# Reading a nanobody interface on a biotin carboxyl carrier protein

An arginine reaches out from a short strand, with a histidine nearby and a glycine just along the chain. This patch belongs to our target, the biotin carboxyl carrier protein subunit of acetyl-CoA carboxylase from a Euryarchaeota archaeon.

The target sequence is: MVEDTPYRVEIQDLLHAPTADRDAPGTASTAGRVEVRPPMPGRIVRVAVKPGDRVARHAPLAVLEAMKMQNEIPAPVAGHVREVRVKVGQGVLASDVLVVLEPE

The starting binder is a 125-residue nanobody: QVQLQESGGGTVQPGGSLKLSCSAAPEYAYLLGAMGWFRQAPGQEREFVAGIWLDDGYAYYADSVKGRFTISRDNAMNAVYLQMNSVKAEDTAVYYCAAASPSGTSLGEEGMDYWGQGTQVTVSS

Co-folded model of the target and the binder:
Amino acid sequence: MVEDTPYRVEIQDLLHAPTADRDAPGTASTAGRVEVRPPMPGRIVRVAVKPGDRVARHAPLAVLEAMKMQNEIPAPVAGHVREVRVKVGQGVLASDVLVVLEPE
Amino acid sequence: QVQLQESGGGTVQPGGSLKLSCSAAPEYAYLLGAMGWFRQAPGQEREFVAGIWLDDGYAYYADSVKGRFTISRDNAMNAVYLQMNSVKAEDTAVYYCAAASPSGTSLGEEGMDYWGQGTQVTVSS
Repeated sequence: MVEDTPYRVEIQDLLHAPTADRDAPGTASTAGRVEVRPPMPGRIVRVAVKPGDRVARHAPLAVLEAMKMQNEIPAPVAGHVREVRVKVGQGVLASDVLVVLEPE
Repeated sequence: QVQLQESGGGTVQPGGSLKLSCSAAPEYAYLLGAMGWFRQAPGQEREFVAGIWLDDGYAYYADSVKGRFTISRDNAMNAVYLQMNSVKAEDTAVYYCAAASPSGTSLGEEGMDYWGQGTQVTVSS
């Protein structure tokens, strides 16, 4: 018996009754990409990476300010930064993609 | 210590093609983790063109050259190449080869440890 669903590493918005680490099942990437989203709505106060960069798992990608707290957004996998879709000062929802990674 | 030797610059017509080369002596291969190309037009800041990670071949391009330029590597020759197709007048610049150590994490200018002397590319009709 095998029932294996590909795992998405994003964290859901706290404004919706979250299921712990639960996302819709599915393969994360058709070109080996992983979309990184914030765990909650907030404002980007720092972007730590540029497109083309190499990151290790857990490396900081951005810092989010929510409810007067700063939350570091780590890389969920090692890889290359394909895109950075946010700027310092930008407001984001939990559904917004901050960074797109190409896993190694 | 590491010396990057660029070649292939010159004059090319708009819409034409040119191939730039950059190499380092084989004894320096262990010091190189990434290589790339930057360019500087007169009166402008030097800007990123393209870069490649030497271990896995992952390449990244500036938006202004995507689809027209291709960076490639030849690990046996300890070299990288920039194939410039469909060139435009705004591609006129001095092109610099640069390289980063294996511990580097960025293809940007600030991540580069070694620089070539530059080679002129002129796009003129």

Numbering runs sequentially along each chain, not by an antibody scheme. Nothing here is measured in a lab: every structure is computed, and every effect is judged from the modelled interface.

At the start, the binder's CDR2 loop forms salt bridges from D55 and D56 to that arginine, target R54. Binder W53 lies against target R54 and H80, Y58 against target H80 and E102, and Y60 against target P51 and G52. CDR3 follows the target from K50 to R54. Each variant is made from the best design so far, called the parent.

## CDR2 around the arginine and histidine

Does D55->Y in the binder help or hurt? It hurts predicted binding, so the parent stays. The aspartate pairs with target R54, and with tyrosine there the binder cannot be placed reliably. Losing the charge pair is a likely cause, though added bulk may also matter.

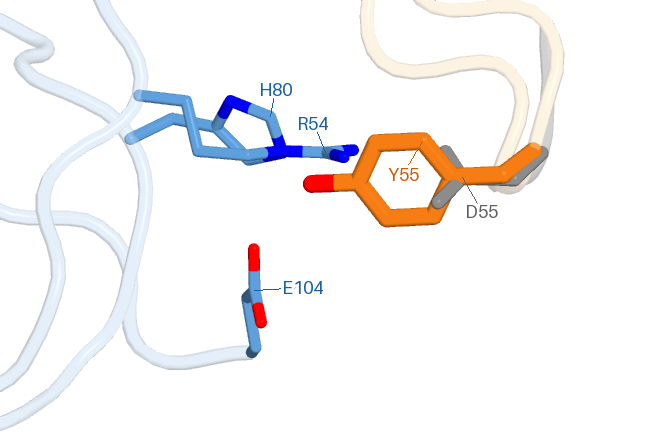
D55->Y laid onto the parent's pose, with the old side chain gray, the new one orange, and target R54, H80 and E104 blue. Throughout, dashed lines are the polar contacts of just the one model drawn; some don't hold up in repeat predictions, and the text doesn't count them.

Does the W53->Y/Y58->F variant lose or gain affinity? It gains predicted affinity and becomes the parent. Binder Y53 keeps the tryptophan's hydrogen bond to the target G52 backbone and its packing against R54 and H80. Binder F58 still meets target H80 and E102 and adds R82, while binder T105 now rests against target R54. The substitutions arrive together, so neither can take the credit alone.

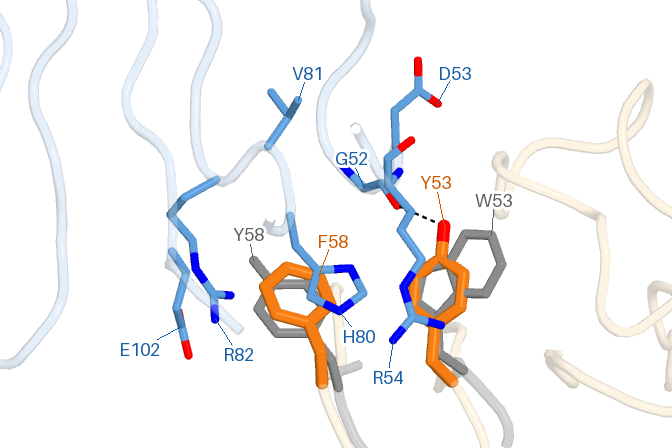
W53->Y/Y58->F with target G52, R54, H80, R82 and E102.

How would D56->Q change the binder's engagement with the target? It greatly weakens modelled engagement and is dropped. Binder D56 forms a salt bridge with target R54 and a hydrogen bond with H80, despite lying near the target's negative E104. The variant has no dependable placement; perhaps the longer glutamine fits poorly beside the histidine.

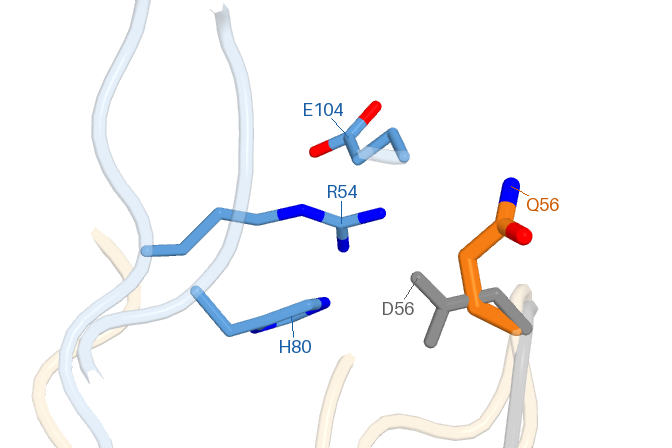
D56->Q on the parent's pose, near target R54, H80 and E104.

What does Y53->D/Y60->A do to the interaction? It is predicted to loosen it severely, and neither substitution is kept. The parent's rings cover target R54 and H80 at one position and P51 and G52 at the other. Without them no convincing complex emerges, plausibly because so much packing surface is gone.

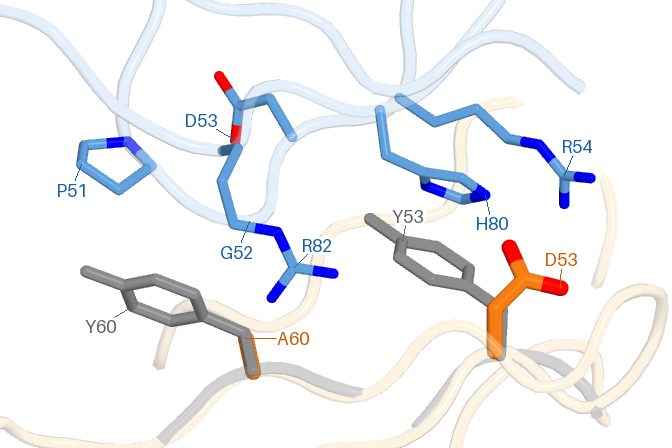
Y53->D/Y60->A on the parent's pose, with target P51, G52, R54 and H80.

Does Y60->W help or hurt? It hurts in the prediction, so tyrosine stays. The larger ring still covers target P51 and G52 and also reaches R82, but binder F58 loses target E102, and binder T105 stops packing against target R54. A contact gained locally can apparently cost more elsewhere.

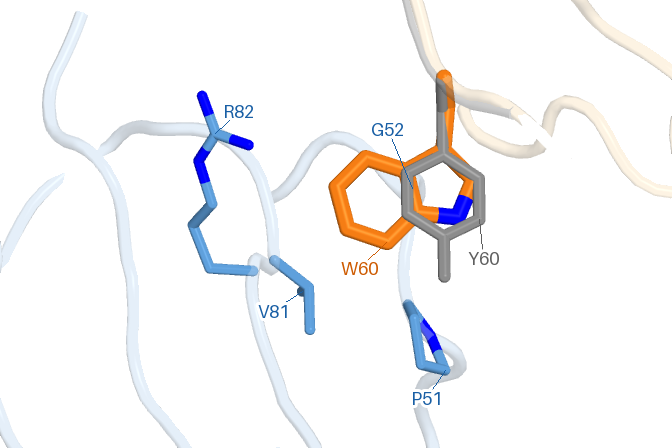
Y60->W with the parent laid onto the new pose, beside target P51, G52 and R82.

Can you tell whether F58->S loses or gains affinity? It loses a great deal of predicted affinity and is set aside. Binder F58 spans target H80, R82 and E102, whereas the serine variant finds no clear binding position. A small polar group probably cannot fill the space of that ring.

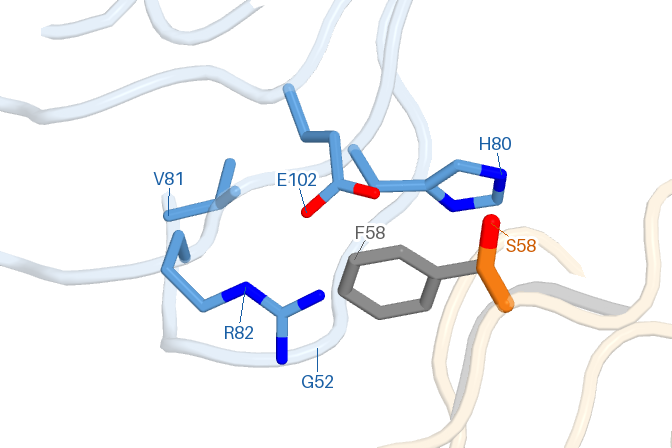
F58->S on the parent's pose, facing target H80, R82 and E102.

## Both loops along the glycine-to-arginine strand

How would T105->K/L107->E in CDR3 change engagement? It sharply weakens computed engagement, and the parent stands. Binder T105 makes a backbone-to-backbone hydrogen bond with target R54 and leans on it, while binder L107 covers target G52. The variant's contacts are uncertain. Lysine may be repelled by the arginine, and glutamate may be costly to bury against the glycine, but these effects cannot be separated.

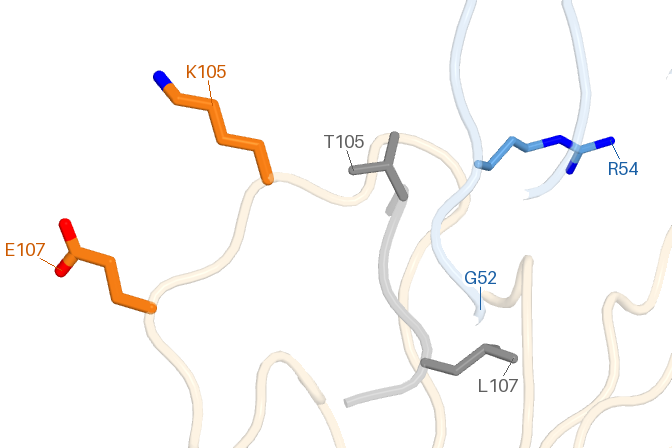
T105->K/L107->E on the parent's pose, along target G52 and R54.

What does Y53->L do to the interaction? It loosens the modelled interaction greatly and is discarded. Tyrosine both packs against target R54 and H80 and hydrogen-bonds to the G52 backbone. Leucine is hydrophobic but has neither a flat ring nor a polar tip, which may be why no reliable complex appears.

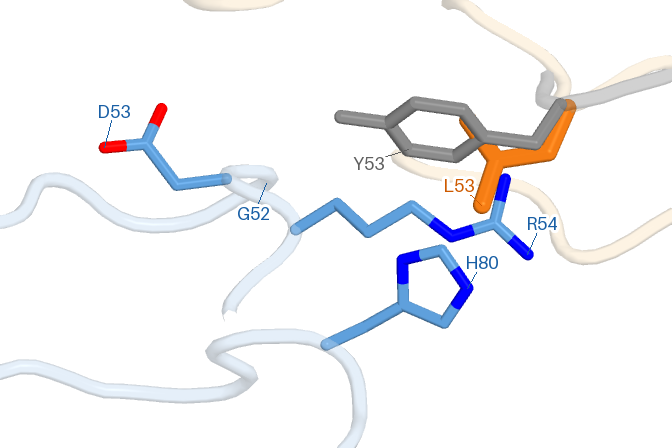
Y53->L on the parent's pose, with target G52, D53, R54 and H80.

Does D55->A/S106->D help or hurt? It hurts predicted binding badly, so both substitutions are left behind. In this parent, D55 pairs with target R54 and S106 hydrogen-bonds to target K50; the variant cannot be positioned with any certainty. Alanine removes a salt bridge, and the new aspartate may be repelled by target D53. Either could be responsible.

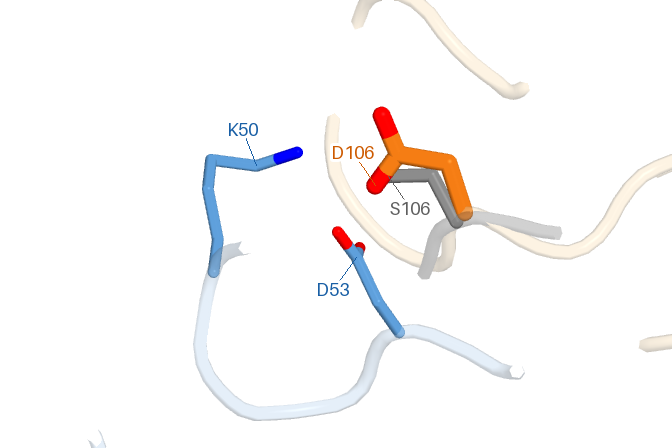
S106->D on the parent's pose, near target K50 and D53.

Does Y53->K lose or gain affinity relative to the parent? It loses heavily in predicted affinity and is not kept. The ring that lies against target R54 and H80 gives way to a flexible, positive chain, and the binding position becomes unclear. Repulsion from the arginine may add to the loss of aromatic packing.

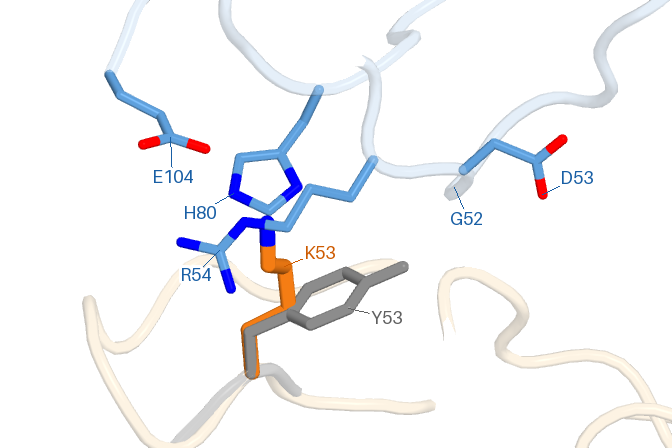
Y53->K on the parent's pose, with target G52, R54, H80 and E104.

How would Y53->Q/Y60->W change engagement? It weakens predicted engagement drastically, leaving the parent in place. The parent's tyrosines contact target P51, G52, R54 and H80, but the variant gives no trustworthy arrangement to compare. Y60->W alone does less harm, which suggests that glutamine, although able to hydrogen-bond, is a poor substitute for the ring at binder position 53.

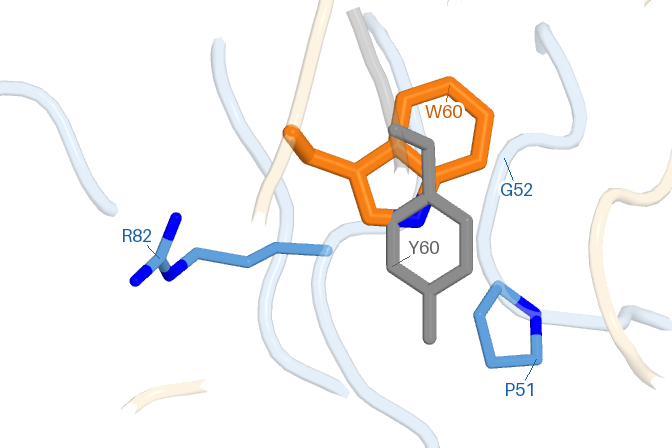
Y60->W with target P51, G52 and R82.

## CDR2 beside target R82

What does A59->W do to the interaction? It tightens the predicted interaction, and this variant becomes the parent. Binder A59 hydrogen-bonds to target R82 through its backbone. Tryptophan keeps that bond and adds packing against the arginine as the binder shifts position. A broad aromatic face suits an arginine side chain, which may explain the gain.

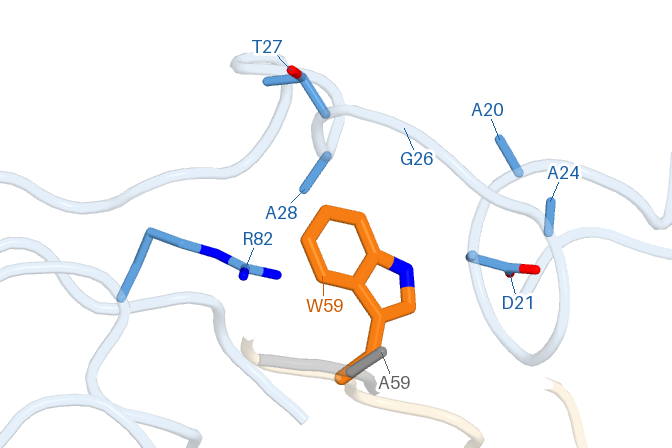
A59->W with the previous binder laid onto the new pose, showing target R82, A20, D21 and A24.

Does F58->Y, which restores the starting residue, help or hurt? It hurts greatly in the model, so phenylalanine stays. Binder F58 sits against target H80, R82 and E102, and adding a hydroxyl leaves the complex poorly defined. The contacts do not explain so large a loss, since the starting design accommodates tyrosine. Perhaps the intervening substitutions leave less room for it.

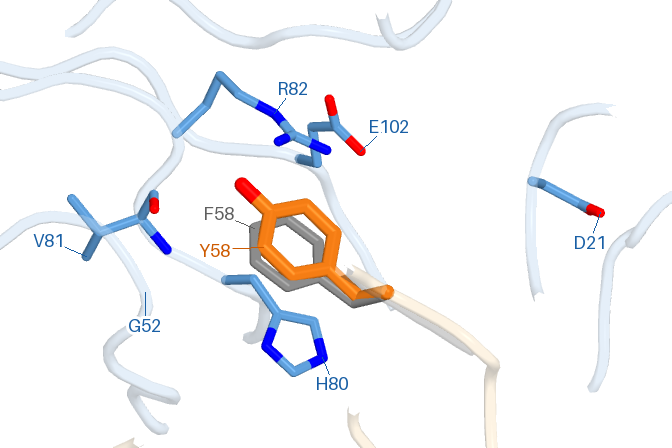
F58->Y on the parent's pose, among target G52, H80, R82 and E102.

## CDR3 at the lysine and proline

Would E110->K lose or gain affinity? It loses much predicted affinity and is rejected. Binder E110 forms a salt bridge with target K50, and the lysine variant has no settled placement. The simplest reading is that attraction has turned into repulsion.

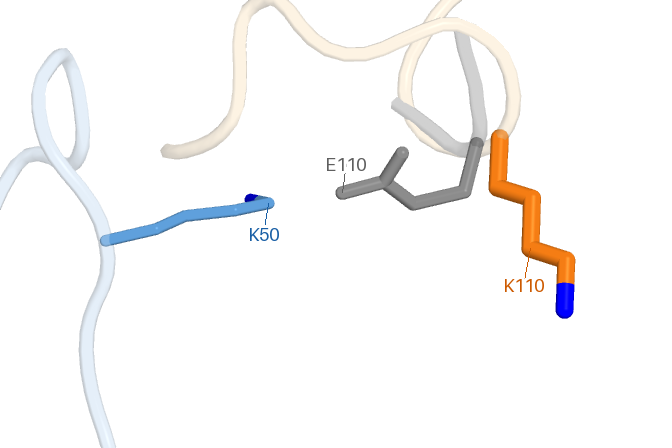
E110->K on the parent's pose, opposite target K50.

How would G108->Y change engagement? It strengthens modelled engagement and is carried forward. Binder G108 makes no lasting contact, whereas tyrosine lies against target K50 and P51 and hydrogen-bonds to the P51 backbone. The binder shifts and its S106 loses the hydrogen bond to target K50, but the new contacts appear to outweigh that cost.

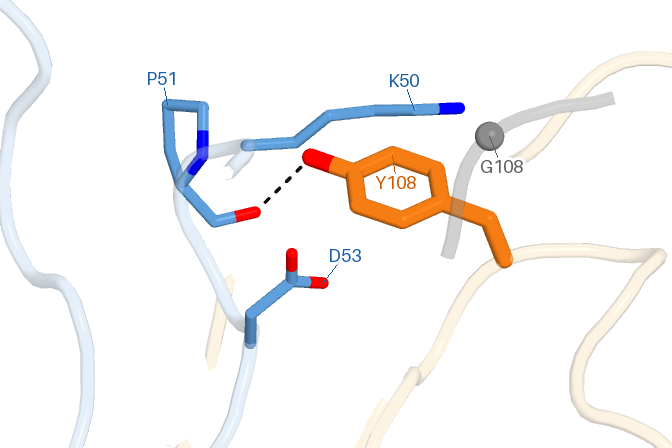
G108->Y with target K50, P51 and D53.

## CDR1, and CDR2 beside target E104

What does L31->R/D56->T do to the interaction? It is predicted to tighten it, and both substitutions are kept. Binder position 31, in CDR1, has no consistent target contact before or after. Binder T56 gives up the salt bridge to target R54, retains the hydrogen bond and packing with H80, and now rests against E104 as the binder shifts. Removing a negative charge near that glutamate while keeping the side chain short may be the benefit, although an indirect contribution from binder R31 cannot be excluded.

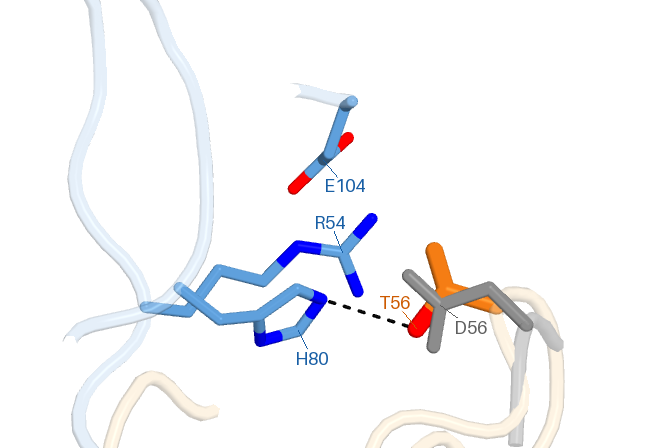
D56->T with target R54, H80 and E104.

## The whole interface

The best design carries L31->R/W53->Y/D56->T/Y58->F/A59->W/G108->Y. Its interface is confidently modelled, and it is predicted to bind far better than the starting nanobody.

Its sequence is: QVQLQESGGGTVQPGGSLKLSCSAAPEYAYRLGAMGWFRQAPGQEREFVAGIYLDTGFWYYADSVKGRFTISRDNAMNAVYLQMNSVKAEDTAVYYCAAASPSGTSLYEEGMDYWGQGTQVTVSS

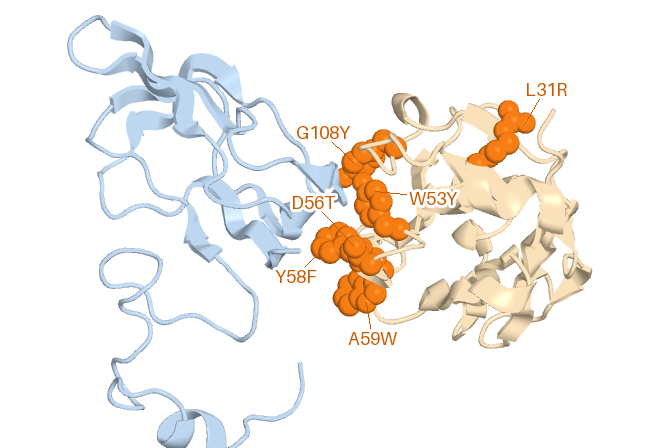
The final complex, with the target pale blue, the binder pale orange, and side chains that differ from the start as orange spheres.

The predictions favor a band of aromatic binder residues. Tyrosine at 53 covers target R54 and H80 while hydrogen-bonding to the G52 and R54 backbone. Phenylalanine at 58 spans target G52, H80, R82 and E102, and tryptophan at 59 lies against target R82. Tyrosines at 60 and 108 cover the target's stretch from K50 to G52.

Around these rings, the predictions favor acidic binder residues at 55 and 110, paired with target R54 and K50 respectively. Binder position 56 appears to suit a short hydrogen-bonding side chain, with threonine tested only alongside R31. Binder T105 and L107 are worth retaining along the target strand, since making both charged fares badly.

The modelled losses warn against a nonaromatic residue at binder position 53, serine or tyrosine at 58, glutamine at 56, tryptophan at 60, and replacing the acids at 55 or 110. Added bulk is favored at 59 and 108, where a small residue leaves nearby target surface uncovered.